Recognition of a bacterial cysteine dioxygenase by a minibinder

An arginine projects from a strand of the cysteine dioxygenase of Phycisphaera sp., offering a partner a positive charge, hydrogen-bond donors and a long stem to lie against. Near it are other arginines, nonpolar side chains and a helix. This enzyme was the target for a 76-residue minibinder. All structures and binding effects described here were computed, not measured, and may be mistaken.

Target sequence: MVPVDQIRFHPSLHAISRQQISTLFGSSELDTSDPASVARAFSMLKLDISHLKACDCFAECCYQRCEIASTDDWVLLALLWDDCATEIHDHDESECGFAVLEGILEETRYAIIKGVRVREIAKRRLLPGTAGTSNHKAIHRLATLPGQRAMSLHAYCPALDLDSMTVYQTDIS

Starting binder sequence: MKKEEKYFQDVDVDLKGKKKTYRVPFDEEPKKKKELVEAVKKVLEELGKDDLDYFFHPDGKTLDVLYEDEWIRIKL

Structure prediction before any mutation:
């Protein structure tokens, strides 16, 4: 396993946040070939929200996304949400760890019926402080509550190519 | 039994109304999330599942696991 001591940080990421990420994600105990190891490290990561929001990398879109750290093996994204939802999607072959830092996200999980057609199987609300995993087979949609804002962190291993994700559709009668 | 120096983590599982408590031994007191996740994994292996998504609630003691297309609750 390649050491993670070559972390590339976003230039505007606060030094305290860099140190926190280096401590948990740069540890020799981190096994980037084991999604549970990445998700566990991610679940222990408690970054300061105001330091994250100070990064000037967030783009205008349905939700704003900032790559705050990466290696050749993984990428860590911070997301700001403003009354929006993702499409129903997968993460290609990547395992995902995530945490909700502020606000509430509603996650819906889906199972394939045929091709890109899916049905809902489970739904839950993720409160601030919630952290978990989404394995490489997971198909889901994330959304804020109506009129609400949120902030979350997402780690993908291997590093996710956003153009390689599949988008799915429900069969609404 | 000789002097007991082992620690245990109780794992309460509610599987569609069937409730059971598993007692997982450790050589040291399991206070960190790492050890608690390992306790849950041992329980899930006994249930015949070893690759499940889980989410920790903010209390650090409750988690939901996606088991056979349903979120089940496990308390530590």
């Amino acid at each position: 396993m390649v050491p993670v001591d070559q972390i590339r940080f976003h230039p505007s990421l606060h030094a305290i946040s860099r140190q926190q990420i280096s401590t948990l994600f740069g540890s020799s105990e981190l096994d980037t070939s084991d999604p549970a190891s990445v998700a566990r490290a991610f679940s222990m990561l408690k970054l300061d929200i105001s330091h994250l929001k100070a990064c000037d990398c967030f783009a205008e879109c349905c939700y704003q996304r900032c790559e705050i750290a990466s290696t050749d093996d993984w990428v860590l994204l911070a997301l700001l949400w403003d009354d929006c939802a993702t499409e129903i999607h997968d993460h290609d072959e990547s395992e995902c760890g995530f945490a909700v830092l502020e606000g509430i996200l509603e996650e819906t999980r889906y199972a394939i019926i045929k091709g890109v057609r899916v049905r809902e199987i489970a739904k839950r609300r993720l409160l601030p402080g919630t952290a978990g995993t989404s394995n490489h087979k997971a198909i889901h949609r994330l959304a804020t509550l109506p009129g609400q804002r949120a902030m979350s962190l997402h780690a993908y291993c291997p590093a996710l190519d956003l153009d390689s994700m599949t988008v799915y559709q429900t069969d609404i009668s | 039994m000789k002097k007991e120096e082992k620690y245990f983590q109780d794992v309460d599982v509610d599987l569609k109304g069937k409730k059971k408590t598993y007692r997982v031994p450790f050589d040291e007191e399991p206070k960190k999330k790492k050890e608690l996740v390992e306790a849950v994994k041992k329980v899930l292996e006994e249930l015949g599942k070893d690759d499940l998504d889980y989410f920790f609630h903010p209390d650090g003691k409750t988690l939901d696991v996606l088991y056979e297309d349903e979120w089940i609750r496990i308390k530590l």

Each step made one or two substitutions in the current lead, the best design up to that point, and was judged against it. The first lead was the starting binder, which could not be placed reliably on the target.

The first step combined H57E, in the binder's third strand, with P58G in the following loop. Neither old residue had assignable contacts. The pair was predicted to impair binding. The variant had no settled position either, so contacts offered no explanation.

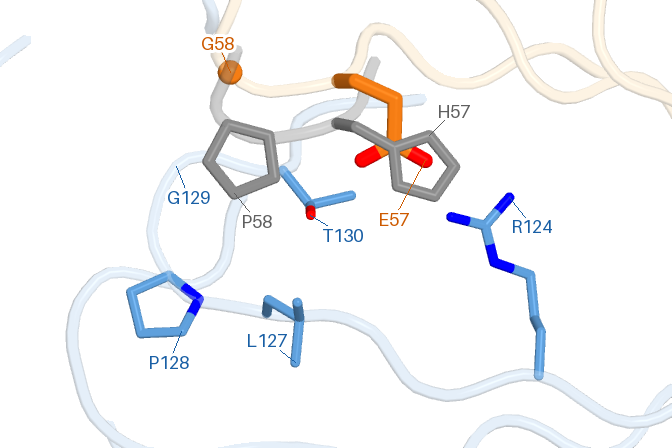
H57E and P58G near target Arg124, Pro128 and Gly129, with old side chains in gray, new ones in orange and target residues in blue. In every panel, a dashed line is a polar contact in that particular model; the text follows the consensus of the predictions, so the two can differ.

The second step, D53W with Y54R, changed neighbors in the third strand whose partners were likewise unknown. These substitutions were predicted to be deleterious. No dependable arrangement emerged, although trading an acid for a base may have been unfavorable near an arginine-rich surface.

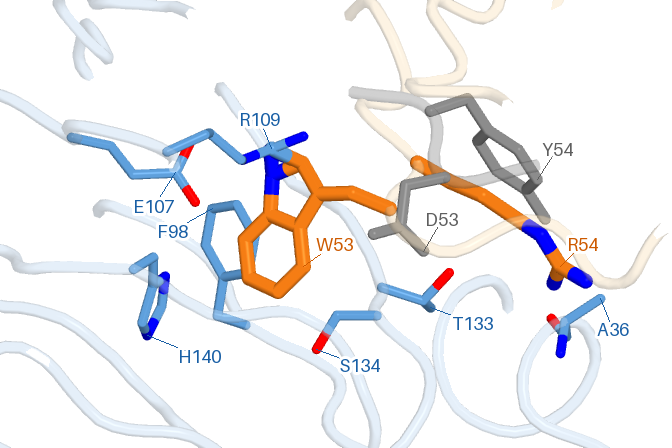
D53W and Y54R with target Ala36, Arg109 and Thr133.

D69F replaced a loop aspartate, which had no established contacts, with an aromatic ring. The change was predicted to be neutral and was not kept. Phe69 rested against target Ile121, but this nonpolar contact apparently brought no net gain.

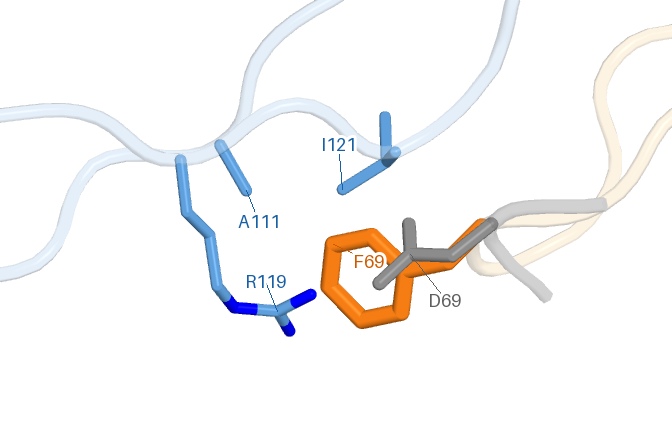
D69F with target Ala111, Arg119 and Ile121.

D53E lengthened the binder's Asp53, still without a known partner, by a methylene group. It was predicted to be harmless, and the starting design remained the current lead. The charge was conserved, but the binder's position was too uncertain to interpret further.

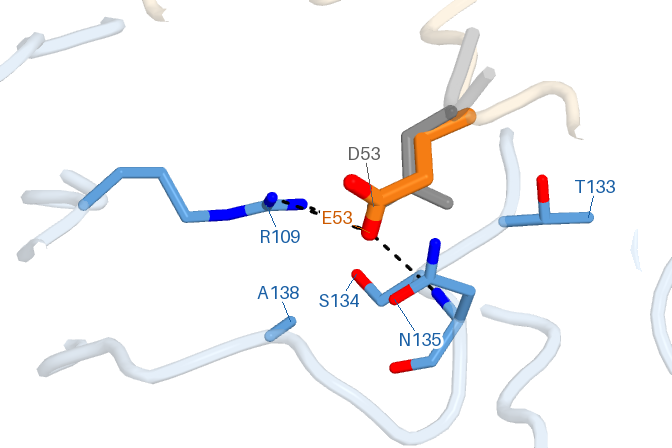
D53E with target Arg109, Thr133 and Asn135.

K33P put proline into the binder's first helix, in place of a lysine with no assignable contacts. This substitution was predicted to improve binding and was carried forward. The binder now took a defined position, with Pro33 against target Met44. Proline restricts the backbone and is often accommodated at the start of a helix, so it may have steadied this segment while giving the methionine a nonpolar partner.

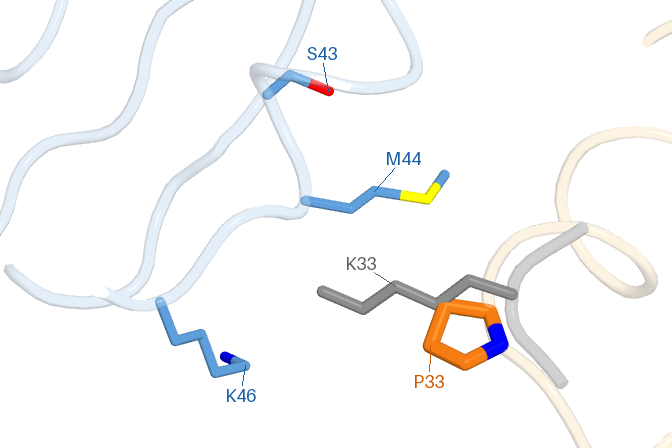
K33P with target Ser43, Met44 and Lys46.

The sixth step joined K34E to P58G. In the current lead, Lys34 only grazed target Glu29, and Pro58 was just in reach of target Pro128. The combination was predicted to be harmful. The defined position was lost, perhaps because the new glutamate repelled Glu29 or because glycine loosened the loop.

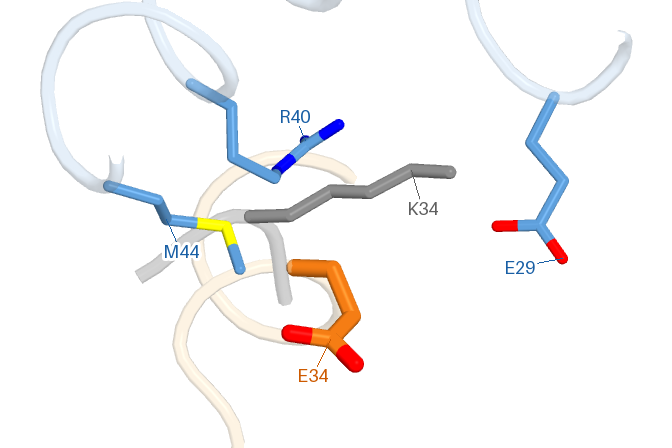
K34E with target Glu29, Arg40 and Met44.

K34A and D53G came next. Whereas Lys34 merely brushed target Glu29, Asp53 lay against target Arg109, Thr133, Ser134 and Asn135, forming a salt bridge with the arginine and a hydrogen bond to the asparagine's backbone. Trimming both side chains was predicted to impair binding. No reliable complex remained. Loss of the aspartate's polar network seemed the likelier cause, though the substitutions were not separated.

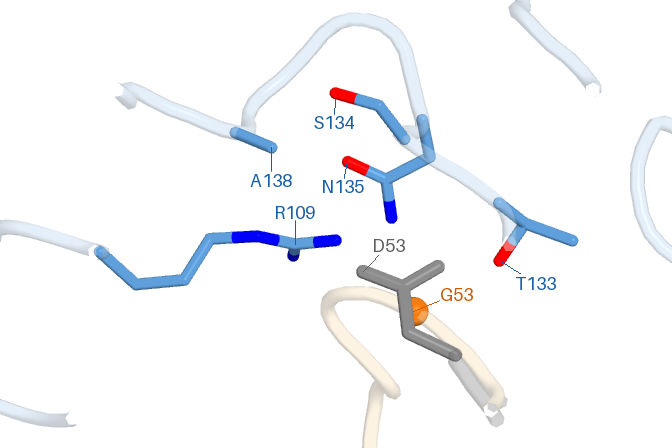
D53G with target Arg109, Ser134 and Asn135.

D53P with Y54Q removed the same aspartate along with Tyr54, whose backbone was hydrogen-bonded to that of target Thr133. The result was predicted to be deleterious. Again the binder could not be placed. Proline lacks both a carboxylate and a backbone NH, so it may have disturbed strand pairing as well as removing the salt bridge.

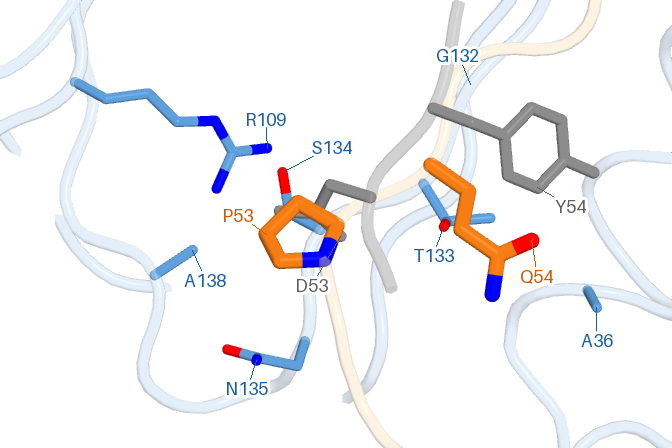
D53P and Y54Q with target Arg109, Thr133 and Asn135.

The ninth step made F55Y and D69E. Phe55 had touched target Phe98, Arg124, Leu126 and Thr130, while Asp69 formed a salt bridge with target Arg119 and leaned on Ile121. Together the substitutions were predicted to be beneficial, and both entered the current lead. Tyr55 gave up Thr130 but added hydrogen bonds to target Glu107 and Arg109, and Glu69 kept the aspartate's partners. The gain could have come from the new hydroxyl, the longer reach of the acid, or both.

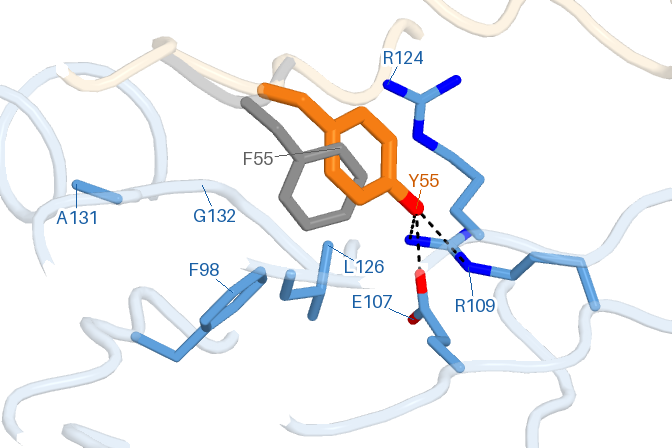
F55Y with target Phe98, Glu107, Arg109 and Leu126.

F56R was then paired with E69A. Phe56 lay on target Ala39 and shared a backbone hydrogen bond with target Ala131, and Glu69 engaged target Arg119 and Ile121. This step was predicted to impair binding severely. The variant had no trustworthy position on the target. It probably suffered from placing a charge against a nonpolar patch, from losing the loop's salt bridge, or from both.

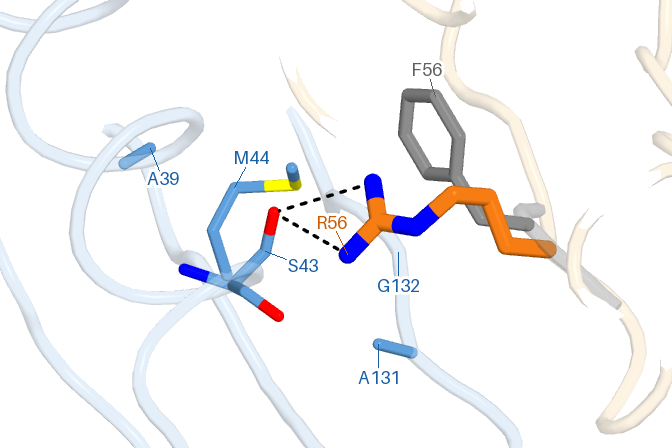
F56R with target Ala39, Ser43 and Ala131.

L66F and E69Q altered Leu66, a fourth-strand residue resting on target Arg109, and the glutamate paired with target Arg119. They were predicted to be harmful. Phe66 reached beyond Arg109 to target Ile121 and Ala122, while Gln69 retained Ile121 but made no salt bridge. The broader packing may have failed to repay the lost charge pair, or the ring itself may have fitted poorly.

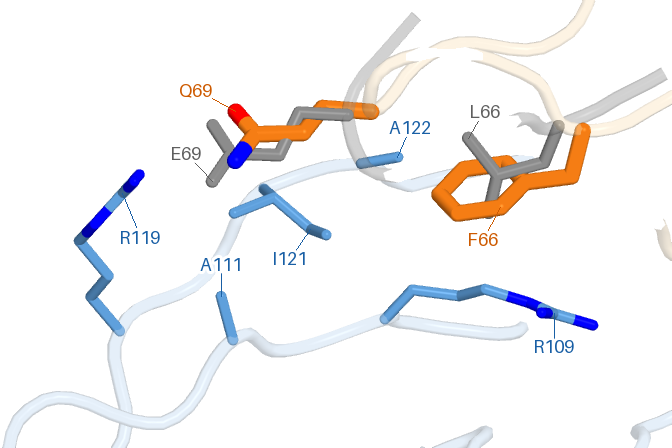
L66F and E69Q with target Arg109, Arg119 and Ile121.

V37I enlarged a valine in the first helix that had no consistent contact with the target. The added carbon was predicted to be helpful, and the variant became the current lead. Ile37 met Ala36 and Arg40 of the target helix, apparently spanning a gap that valine could not. Elsewhere, binder Asp51 came against target Lys137, and the backbone of binder Leu52 gained a hydrogen bond to target Asn135.

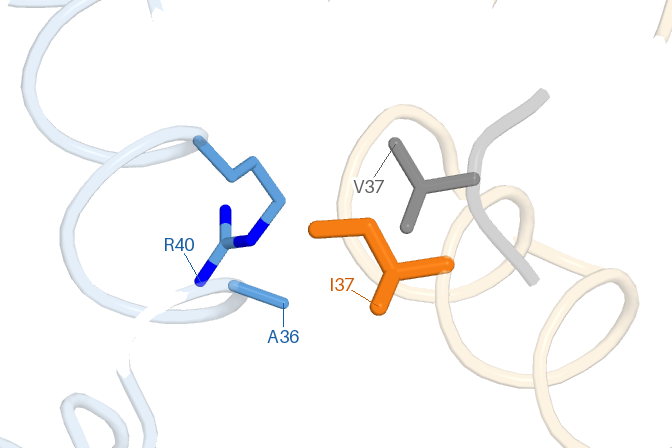
V37I with target Ala36 and Arg40.

The thirteenth step combined Y54L and D64I. Tyr54 lay against target Ala36 and Thr133, and Asp64, in the fourth strand, formed a salt bridge with target Arg124. The pair was predicted to impair binding. Leu54 preserved the backbone hydrogen bonding to Thr133 but not the ring's packing, and Ile64 touched Arg124 without balancing its charge. Either loss could explain the result. Binder Leu52 also lost its hydrogen bond, while Pro58 gained contact with target Thr130.

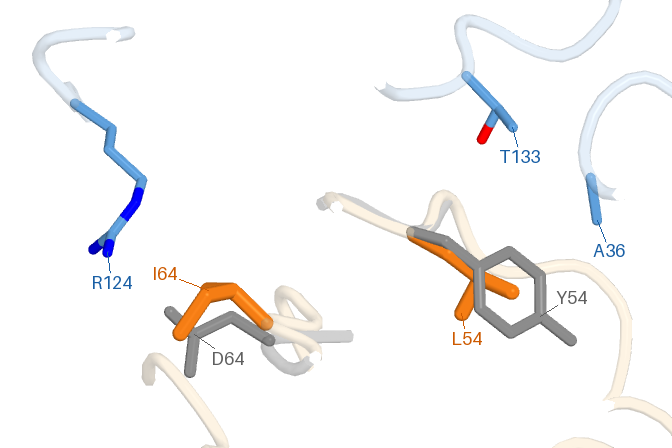
Y54L and D64I with target Ala36, Arg124 and Thr133.

F56M exchanged the ring lying on target Ala39 and Ala131 for a flexible nonpolar chain. This lone substitution was predicted to be strongly deleterious. Met56 kept the backbone bond to Ala131 but packed against neither alanine. Binder Lys41 lost its salt bridge to target Asp34, and the Asp51 and Leu52 contacts disappeared, although binder Trp71 reached target Arg109. Hydrophobicity alone seemed insufficient: small alanines leave a shallow surface that a broad, rigid ring may cover better.

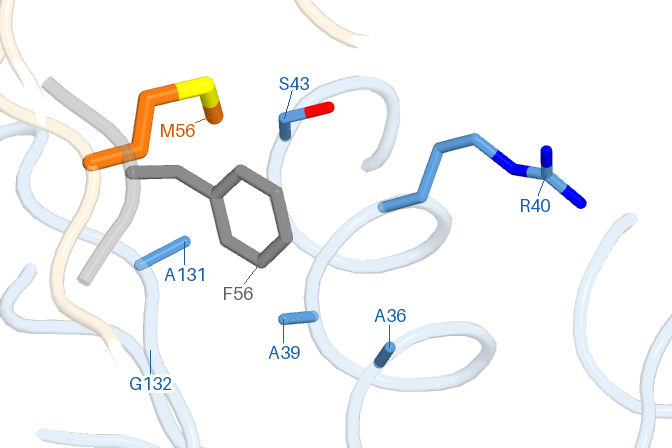
F56M with target Ala36, Ala39 and Ala131.

P33K and P58G removed the prolines that touched target Arg40 and Met44, in the first case, and target Gly129, in the second. The change was predicted to be very harmful. Lys33 kept Arg40 and hydrogen-bonded to target Ser43 but left Met44, and Gly58 only skimmed target Gly129 and Thr130. Binder Leu52 and Tyr54 lost contacts, while Tyr55 and Trp71 gained some. A looser backbone at either site was a plausible cause, consistent with the earlier effect of K33P alone.

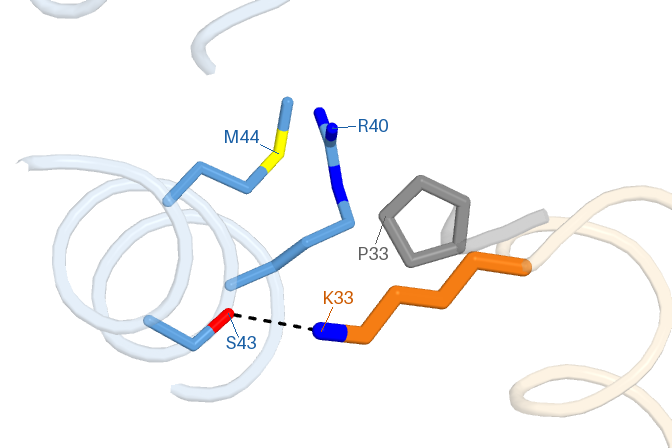
P33K with target Arg40, Ser43 and Met44.

L36Q and Y55I followed. Leu36, in the binder's first helix, had no lasting target contact, whereas Tyr55 touched target Phe98, Glu107 and Leu126 and hydrogen-bonded to Glu107 and Arg109. The pair was predicted to improve binding and was retained. Gln36 formed a hydrogen bond to target Arg40, and Ile55 kept only Leu126. Binder Trp71 gained target Arg109, while the Asp51 packing and Leu52 bond were lost. The glutamine's bond or isoleucine's preference for strands may have helped; in this combination, the tyrosine's hydrogen bonds were dispensable.

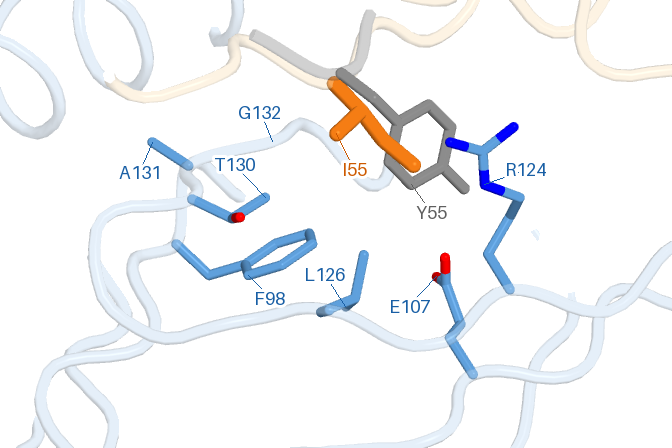
Y55I with target Phe98, Glu107 and Leu126.

E69L and R73A removed the glutamate that engaged target Arg119 and Ile121, together with a fifth-strand arginine lying near the like charge of target Arg124. This step was predicted to be deleterious. Leu69 touched only Ile121, and Ala73 had no regular partner, though binder Phe56 and Pro58 gained contact with target Ala131 and Thr130, respectively. Any relief of repulsion was probably outweighed by the missing salt bridge.

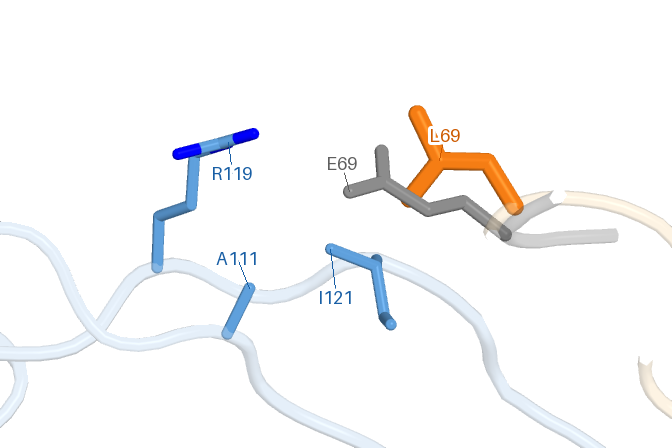
E69L with target Ala111, Arg119 and Ile121.

The best design overall came from the sixteenth step and carried K33P, L36Q, V37I, F55I and D69E relative to the start. Together these were predicted to improve binding greatly, and the interface was modelled with confidence.

Final binder sequence: MKKEEKYFQDVDVDLKGKKKTYRVPFDEEPKKPKEQIEAVKKVLEELGKDDLDYIFHPDGKTLDVLYEEEWIRIKL

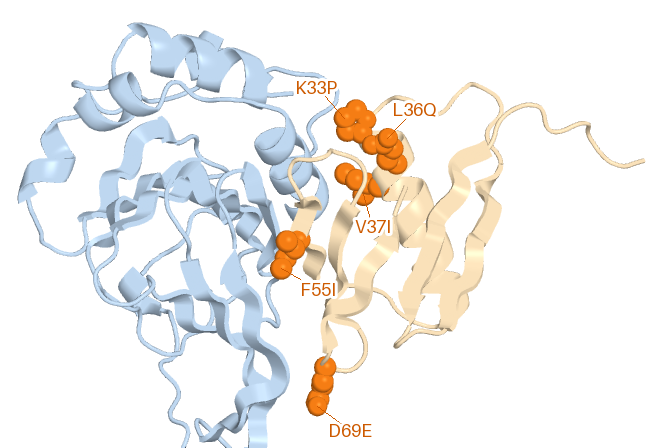
The final complex, with the target in pale blue, the binder in pale orange and side chains that differ from the start as orange spheres.

The predictions favored a binder strand paired with the backbone of target Ala131 and Thr133. Its clearest side-chain preference was phenylalanine at binder position 56, covering Ala36, Ala39 and Arg40 of the target helix. Aspartate at 53, facing target Arg109, and tyrosine at 54 were supported less directly, through paired substitutions, while position 55 accepted isoleucine against target Leu126. On the binder helix, Pro33 and Ile37 were each predicted to help on their own, supplying nonpolar contact with the target helix, and Gln36 offered target Arg40 a hydrogen bond.

Around this core, the predictions favored acids at binder positions 64 and 69, opposite target Arg124 and Arg119. Once the binder had a defined position, every step that removed an acid from 53, 64 or 69 fared worse, as did every step containing P58G, although each included a second substitution. The changes to avoid, on this computed evidence, were removing those acids, replacing the interface prolines with flexible residues, and exchanging the ring at 56 for a charged or flexible chain.